Side-chain changes in a minibinder designed against GDP-mannose pyrophosphatase

The target was GDP-mannose pyrophosphatase from a Deltaproteobacteria bacterium.

Target sequence: MGRIHRKNNAEAVIIIAKMEPSERYIIIRQFRPPTNSYILEFPAGLVDRGETRDQTAIRELSEETGYVGEVEKISPRLYSSPGILSEAVSFAHMQVDENLPDNQRPKARNEPGEFITVFKKSVDEILEFFNQEFSHGVKFDVKLYSYFLAQEVL

Starting binder sequence: NEEIIERLMEKRMKEMKEVIKEEFPPEDQEEAEEMLESFFIVLFYFFLFDAPDLSEEEIEEALEQAMESFKEFLKMQLQ

All structures and binding outcomes described here are computed predictions, and none was checked by experiment.

Round 1 tested Phe70Leu in the binder's third helix, where the phenylalanine grazed target Val142 and Leu149. The variant was predicted to bind more weakly than the starting design and was set aside. Leu70 kept no lasting contact with the target, suggesting that even the ring's light touch on this hydrophobic surface was useful.

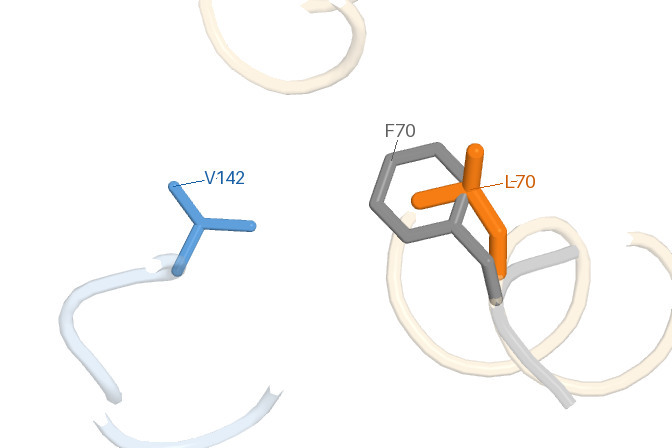
Phe70Leu near target Val142, with the old side chain in gray, the new one in orange and target residues in blue. Each close-up shows one of several predicted models, with close polar atoms joined by dashes; some don't hold up in repeat predictions, and the text doesn't count them.

Round 2 made Phe39His/Ile41Met in the second helix. Phe39 had rested on target Ser146 and Leu149, and Ile41 on target Leu78, Tyr79, Ser80 and Phe91. The pair improved the binder's modelled grip, giving a new best design. His39 hydrogen-bonded to target Ser146, while Met41 gave up target Tyr79 but reached Val89 and Lys143. A polar partner for the serine and a longer, flexible side chain at 41 could each have helped.

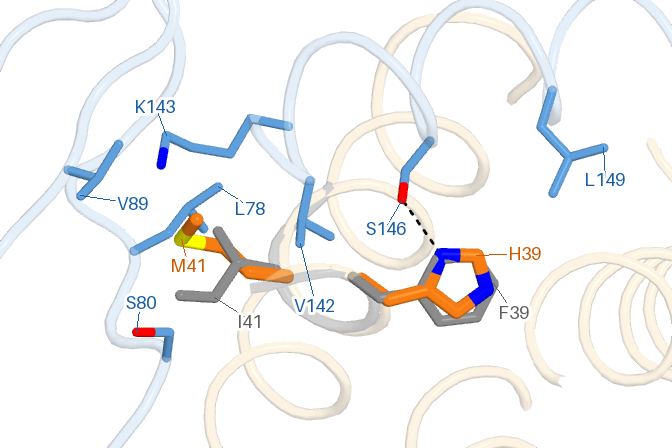
Phe39His/Ile41Met with target Leu78, Ser80, Val89, Val142, Lys143, Ser146 and Leu149.

Round 3 introduced Gln77Pro near the end of the third helix. The glutamine had lain against target Lys139 and hydrogen-bonded to the backbone of target Phe140. For predicted binding, this was a large step backward from the best design so far. The variant could not be placed reliably on the target. Proline cannot donate hydrogen bonds and disrupts helices, so it probably removed an anchor.

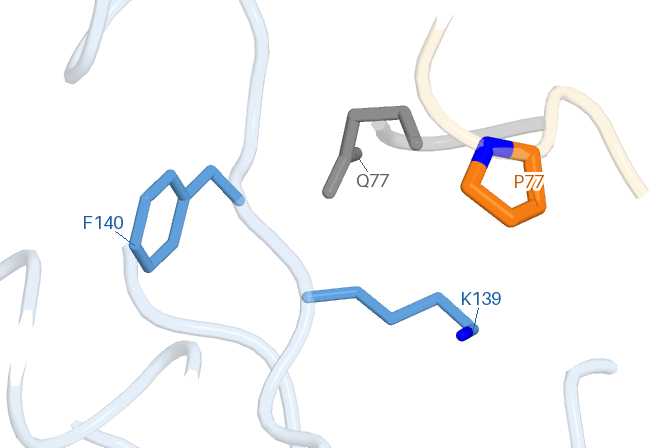
Gln77Pro beside target Lys139 and Phe140.

Round 4 combined Tyr45Phe/Asp50Glu in the second helix. Tyr45 had touched target Ser75 and Phe91 and hydrogen-bonded to His93; Asp50 had formed a salt bridge with target Lys73 and a hydrogen bond with Tyr147. The variant likely ranked above the best design so far as a binder, and both changes were kept. Phe45 lost the hydrogen bond but added contacts with target Ile16, Leu78 and Tyr147. Glu50 retained the aspartate's interactions and also bonded to target His93, so its extra length may have let it take over the tyrosine's polar role.

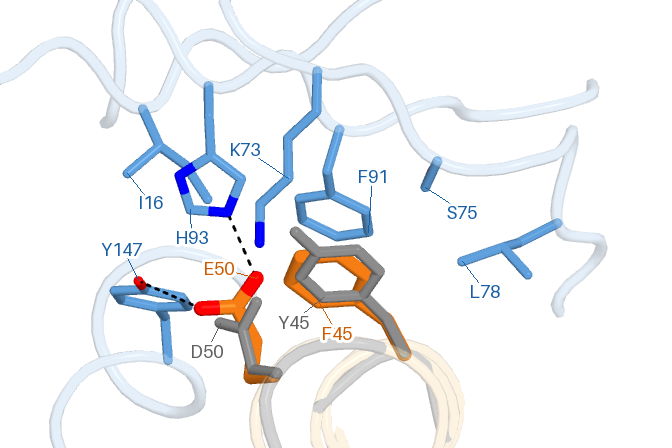
Tyr45Phe/Asp50Glu with target Ile16, Lys73, Ser75, Leu78, Phe91, His93 and Tyr147.

Round 5 tried Ala51Arg in the loop after the second helix, where the alanine only brushed target Leu154. The computed interaction benefited, and the arginine was carried forward. It made similarly faint contact, although binder Phe49 now met target Ser75 and binder Ala62 met target Leu154. The arginine's own contacts did not explain the gain.

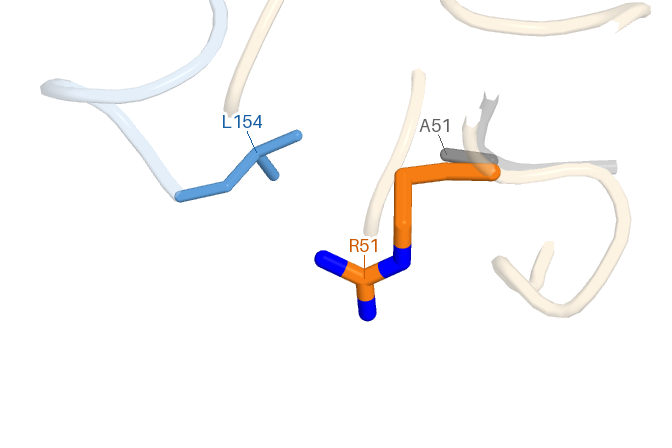
Ala51Arg near target Leu154.

Round 6 made Leu43Tyr in the second helix, replacing a leucine in marginal contact with target Ala150. The variant was expected to bind far more weakly than the best design so far. Tyr43 did settle against that alanine, but binder Ser38 lost target Val142 and binder Met41 lost target Lys143. The bulky ring may have shifted the helix out of its seat.

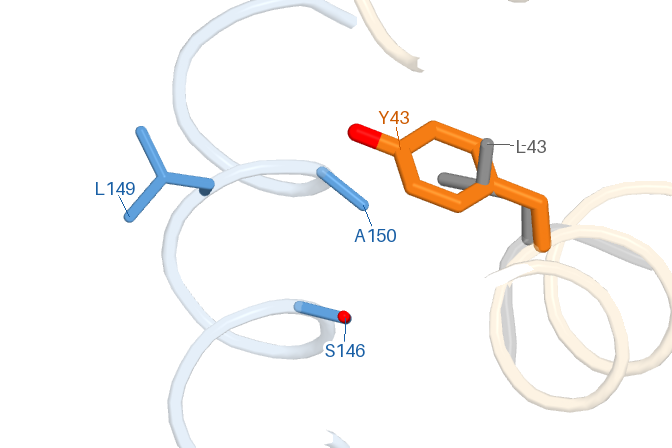
Leu43Tyr with target Ser146, Leu149 and Ala150.

Round 7 tested Ala62Val in the third helix, where the alanine lay against target Leu154. The change left the modelled grip essentially unchanged and was not kept. Val62 also reached target Ala150 and Val153, while binder Glu50 stopped resting on target His93. There appeared to be room for a larger side chain here, but little reward.

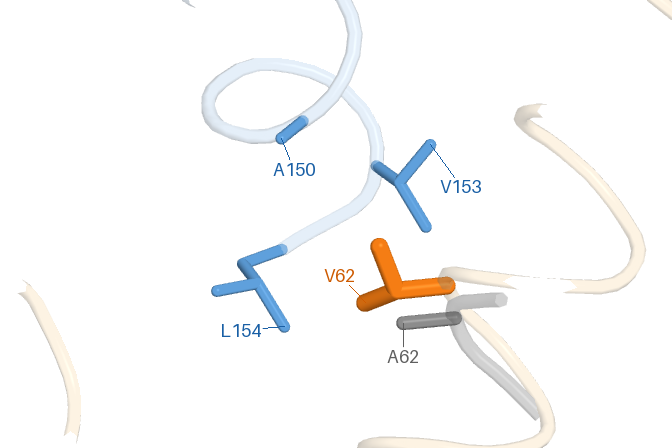
Ala62Val with target Ala150, Val153 and Leu154.

Round 8 introduced Phe73Val in the third helix. The binder's ring had spanned target Phe140, Val142 and Tyr145. In predicted binding, the change was a step backward from the best design so far. Val73 held only target Tyr145, presumably because it was too short to cover this largely aromatic patch.

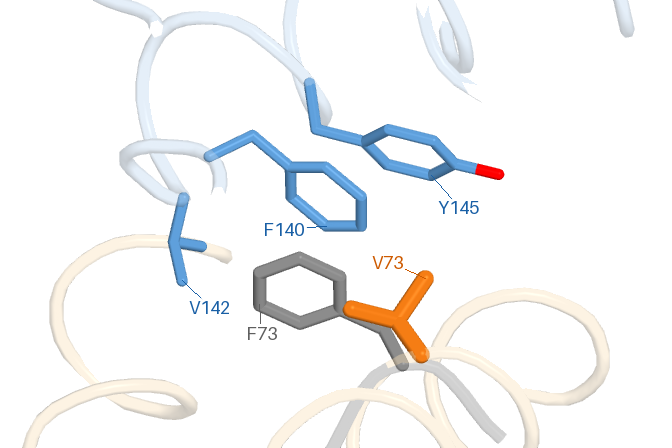
Phe73Val with target Phe140, Val142 and Tyr145.

Round 9 reversed a charge in the second helix with Glu37Lys. The glutamate had skimmed target Ser80 and Pro82. The variant likely ranked alongside the best design so far as a binder, and Glu37 stayed. Lys37 was just as loosely associated with target Ser80 and Ser81, suggesting that charge mattered little at this edge of the interface.

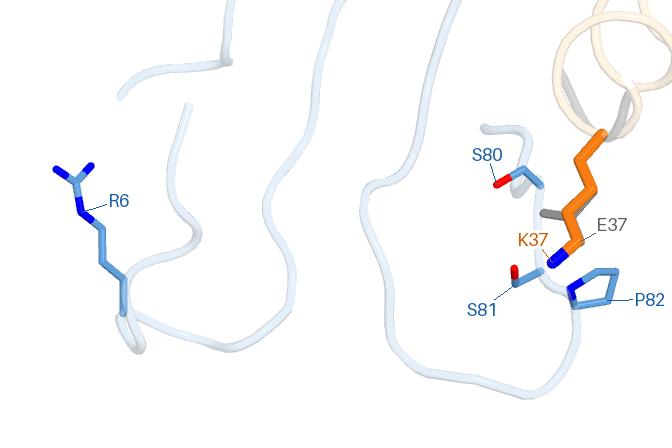
Glu37Lys with target Arg6, Ser80, Ser81 and Pro82.

Round 10 made Ala66Ile in the third helix, where the alanine hardly reached target Leu149 and Val153. The predicted interaction benefited, and the change was adopted. Ile66 sat against both residues and against target Ala150. The larger aliphatic side chain probably filled a gap over this hydrophobic face of the target helix.

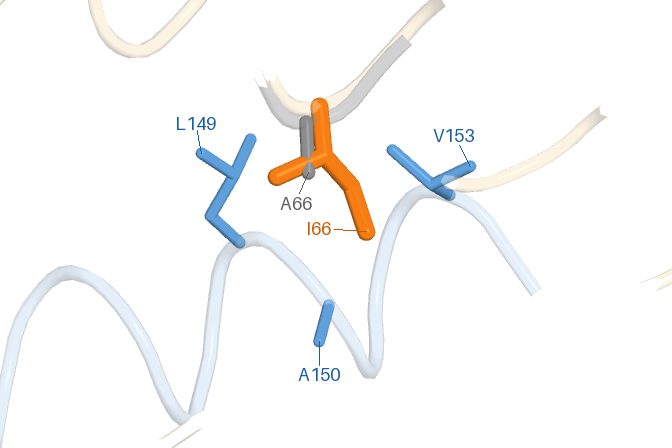
Ala66Ile with target Leu149, Ala150 and Val153.

Round 11 paired Phe49Tyr/Ile66Ala. Phe49, in the second helix, had rested on target Pro76, and Ile66 on target Leu149, Ala150 and Val153. The variant was predicted to bind more weakly than the best design so far. Tyr49 kept the proline contact, whereas Ala66 retained only target Leu149. Reopening the gap filled in round 10 was the likely cause, although an effect of the tyrosine could not be excluded.

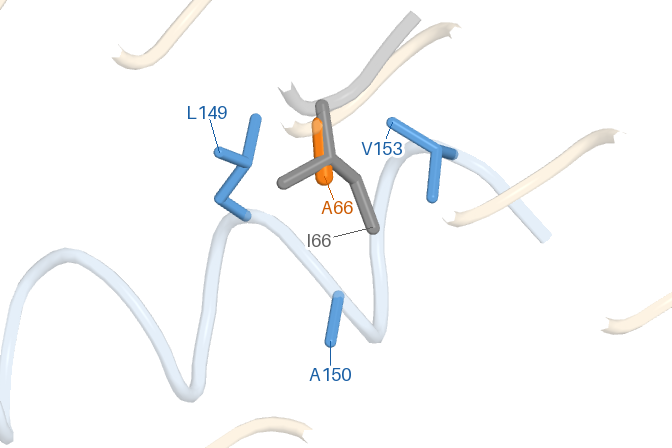
Ile66Ala with target Leu149, Ala150 and Val153.

Round 12 tested Met41Leu/Glu50Gln. Met41 had touched target Leu78, Tyr79, Ser80, Val89, Phe91 and Lys143, while Glu50 hydrogen-bonded to target His93 and Tyr147. The pair left the computed grip about the same and was not retained. Leu41 lost target Phe91 and Lys143 but held the rest, and Gln50 preserved both hydrogen bonds. Hydrogen bonding thus seemed to matter more than negative charge at position 50.

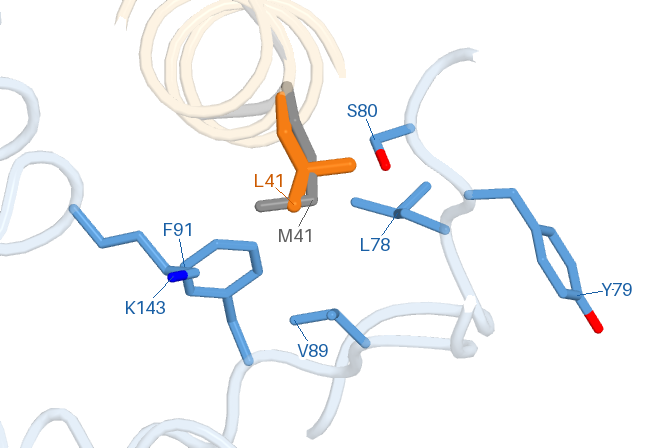
Met41Leu with target Leu78, Tyr79, Ser80, Val89, Phe91 and Lys143.

Round 13 combined Arg51Tyr/Gln77Leu. Arg51 had lightly touched target Leu154, and Gln77 had made contacts and hydrogen bonds with target Lys139 and Phe140. For predicted binding, the pair was a large step backward from the best design so far, and no dependable binding pose emerged. Leucine suits a helix but, like the proline of round 3, lacks the glutamine's side-chain amide. That shared loss pointed to Gln77, though Tyr51 may also have contributed.

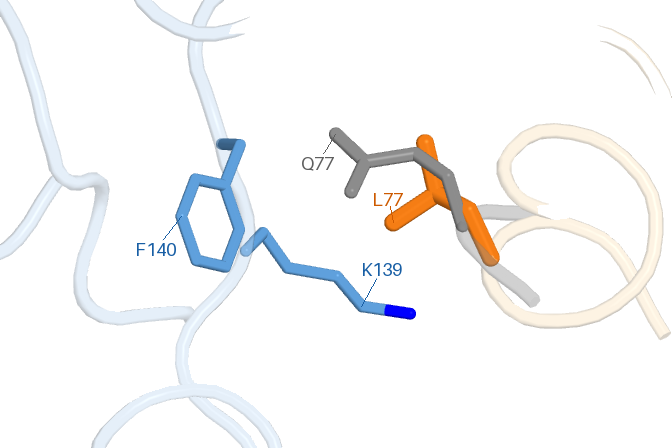
Gln77Leu beside target Lys139 and Phe140, with the variant laid onto the earlier design's pose.

Round 14 introduced Ser38Ile/Phe45Ser/Phe46Val/Lys71Leu. In the second helix, Ser38 had touched target Val142; Phe45, target Ile16, Ser75, Leu78, Phe91 and Tyr147; and Phe46, target Tyr147, Ala150, Gln151 and Leu154. Lys71, in the third helix, had no persistent contact. The variant likely ranked above the best design so far as a binder, and all four changes were kept.

Ile38 added target Lys143, Ser45 retained only target Phe91, Val46 retained only target Tyr147, and Leu71 stayed clear of the interface. Binder Phe49 spread onto target Lys73, Ile74 and Ser75, while Glu50 lost its hydrogen bond to target His93. Removing the rings may have let the helix settle differently, and Ile38 offered more hydrophobic surface, but no single change could be credited.

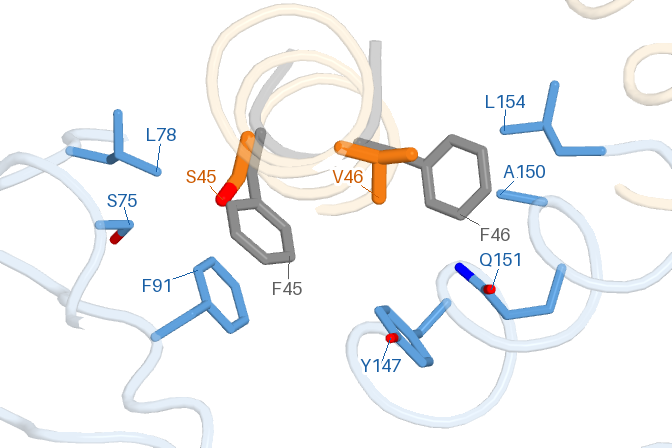
Phe45Ser/Phe46Val with target Ser75, Leu78, Phe91, Tyr147, Ala150, Gln151 and Leu154.

Round 15 tried Phe73Tyr, at the binder ring covering target Phe140, Val142 and Tyr145. The modelled interaction was largely unaffected, and the phenylalanine stayed. Tyr73 kept these contacts and added hydrogen bonds to the backbone of target Phe140 and Val142. Together with round 8, this suggested that the ring did the work, with the new bonds perhaps only repaying the cost of burying a hydroxyl.

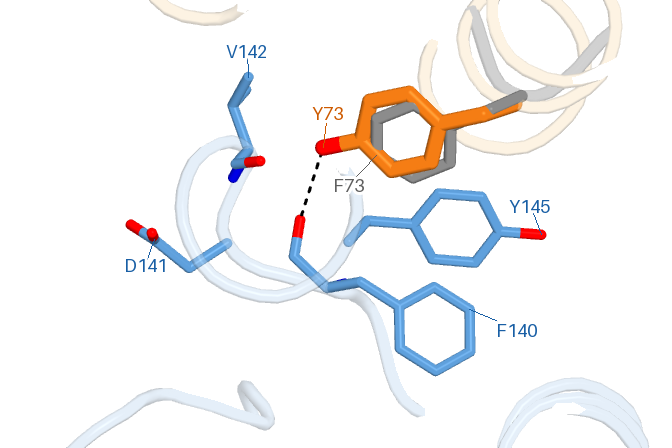
Phe73Tyr with target Phe140, Asp141, Val142 and Tyr145.

Round 16 made Glu37Lys/Arg51Phe/Ser69Lys/Met76Ser. Glu37 had touched target Pro82, and Arg51 had brushed target Leu154. In the third helix, Ser69 had met target Leu149, and Met76 had lain on target Phe134, Phe140 and Tyr145. The variant was expected to bind more weakly than the best design so far.

Lys37 moved to target Ser80, Phe51 rested on target Leu154, and Lys69 gained target Val153 and a salt bridge with Glu152. Ser76, however, kept only a faint contact with target Phe134, and Gln77 lost its backbone hydrogen bond to target Lys139. Uncovering the aromatic patch plausibly outweighed the gains, although only Glu37Lys had been tested alone, with little effect.

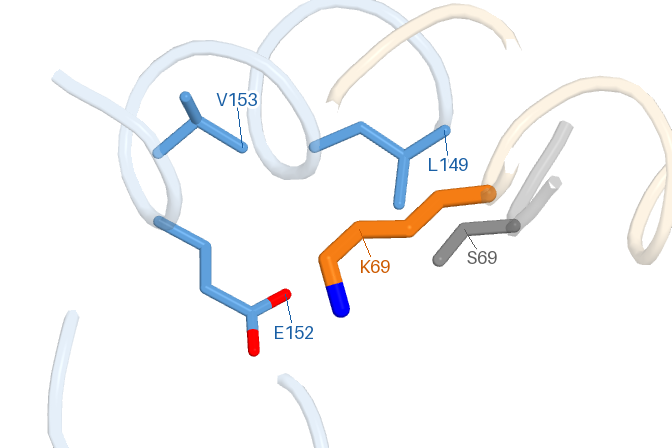
Ser69Lys with target Leu149, Glu152 and Val153.

Round 17 tested Glu50Pro/Phe70Trp. Glu50 had lain against target His93 and hydrogen-bonded to Tyr147, and Phe70 had by now settled on target Val142 and Leu149. The pair greatly loosened the predicted grip. Trp70 kept the ring's contacts and added target Ser146, but Pro50 no longer engaged the target. The lost hydrogen bond and a distorted helix end were likely causes, though crowding by tryptophan remained possible.

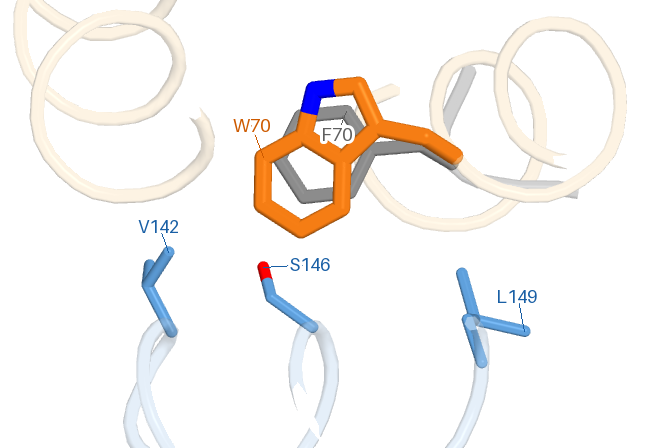
Phe70Trp with target Val142, Ser146 and Leu149.

Round 18 combined Ile38Met/Glu50Arg. Ile38 had rested on target Val142 and Lys143, and Glu50 on target His93 and Tyr147. In computed binding, the pair was a step backward from the best design so far. Met38 kept the isoleucine's partners, and Arg50 hydrogen-bonded to both of the glutamate's, but it also brought a positive charge close to target Lys18. Repulsion was a plausible reason, since neutral glutamine had been tolerated in round 12, although the methionine was not tested separately.

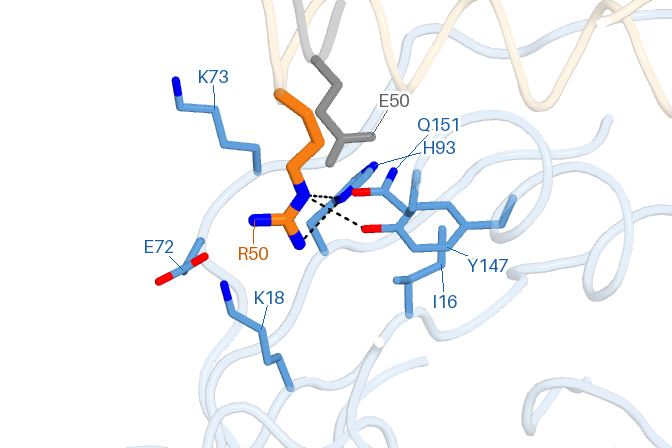
Glu50Arg with target Ile16, Lys18, Glu72, Lys73, His93, Tyr147 and Gln151.

The best design overall came from round 14 and was predicted to bind far better than the starting design, with a confidently modelled interface. Relative to the start, it carried Ser38Ile/Phe39His/Ile41Met/Tyr45Ser/Phe46Val/Asp50Glu/Ala51Arg/Ala66Ile/Lys71Leu.

Final binder sequence: NEEIIERLMEKRMKEMKEVIKEEFPPEDQEEAEEMLEIHFMVLFSVFLFERPDLSEEEIEEALEQIMESFLEFLKMQLQ

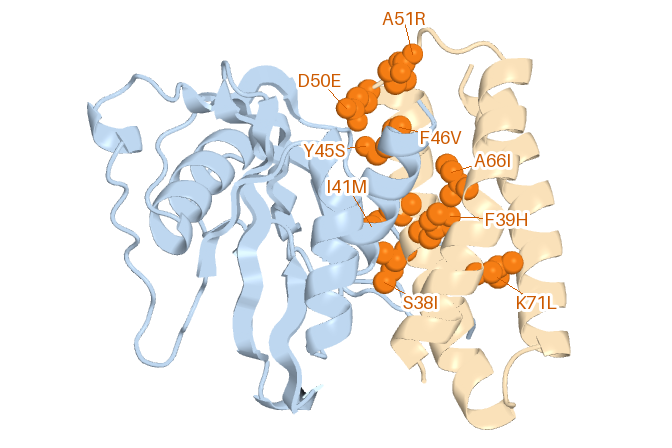
The whole final complex, with the target in pale blue, the binder in pale orange and side chains that differ from the start as orange spheres.

For this target, the predictions favored a mostly hydrophobic two-helix face held by a few polar anchors. On the binder's third helix, they favored Gln77 bonding to the target backbone at Phe140, an aromatic ring at 73 over target Phe140, Val142 and Tyr145, and isoleucine at 66 against target Leu149, Ala150 and Val153. Phenylalanine was preferred to leucine at 70, and a long hydrophobic side chain probably suited 76.

On the second helix, the favored arrangement had aliphatic side chains at 38, 41 and 42, His39 bonding to target Ser146, small residues at 45 and 46, Phe49 beside target Pro76, and glutamate or glutamine at 50 reaching target Tyr147. Most of these preferences came from combined changes and were less certain. Arginine was favored over alanine at 51 for no evident reason, while positions 37 and 62 seemed permissive. The predictions argued against losing Gln77, placing a bulky ring at 43 or shrinking 66, 70 or 73, and, more tentatively, against serine at 76 and proline or a positive charge at 50.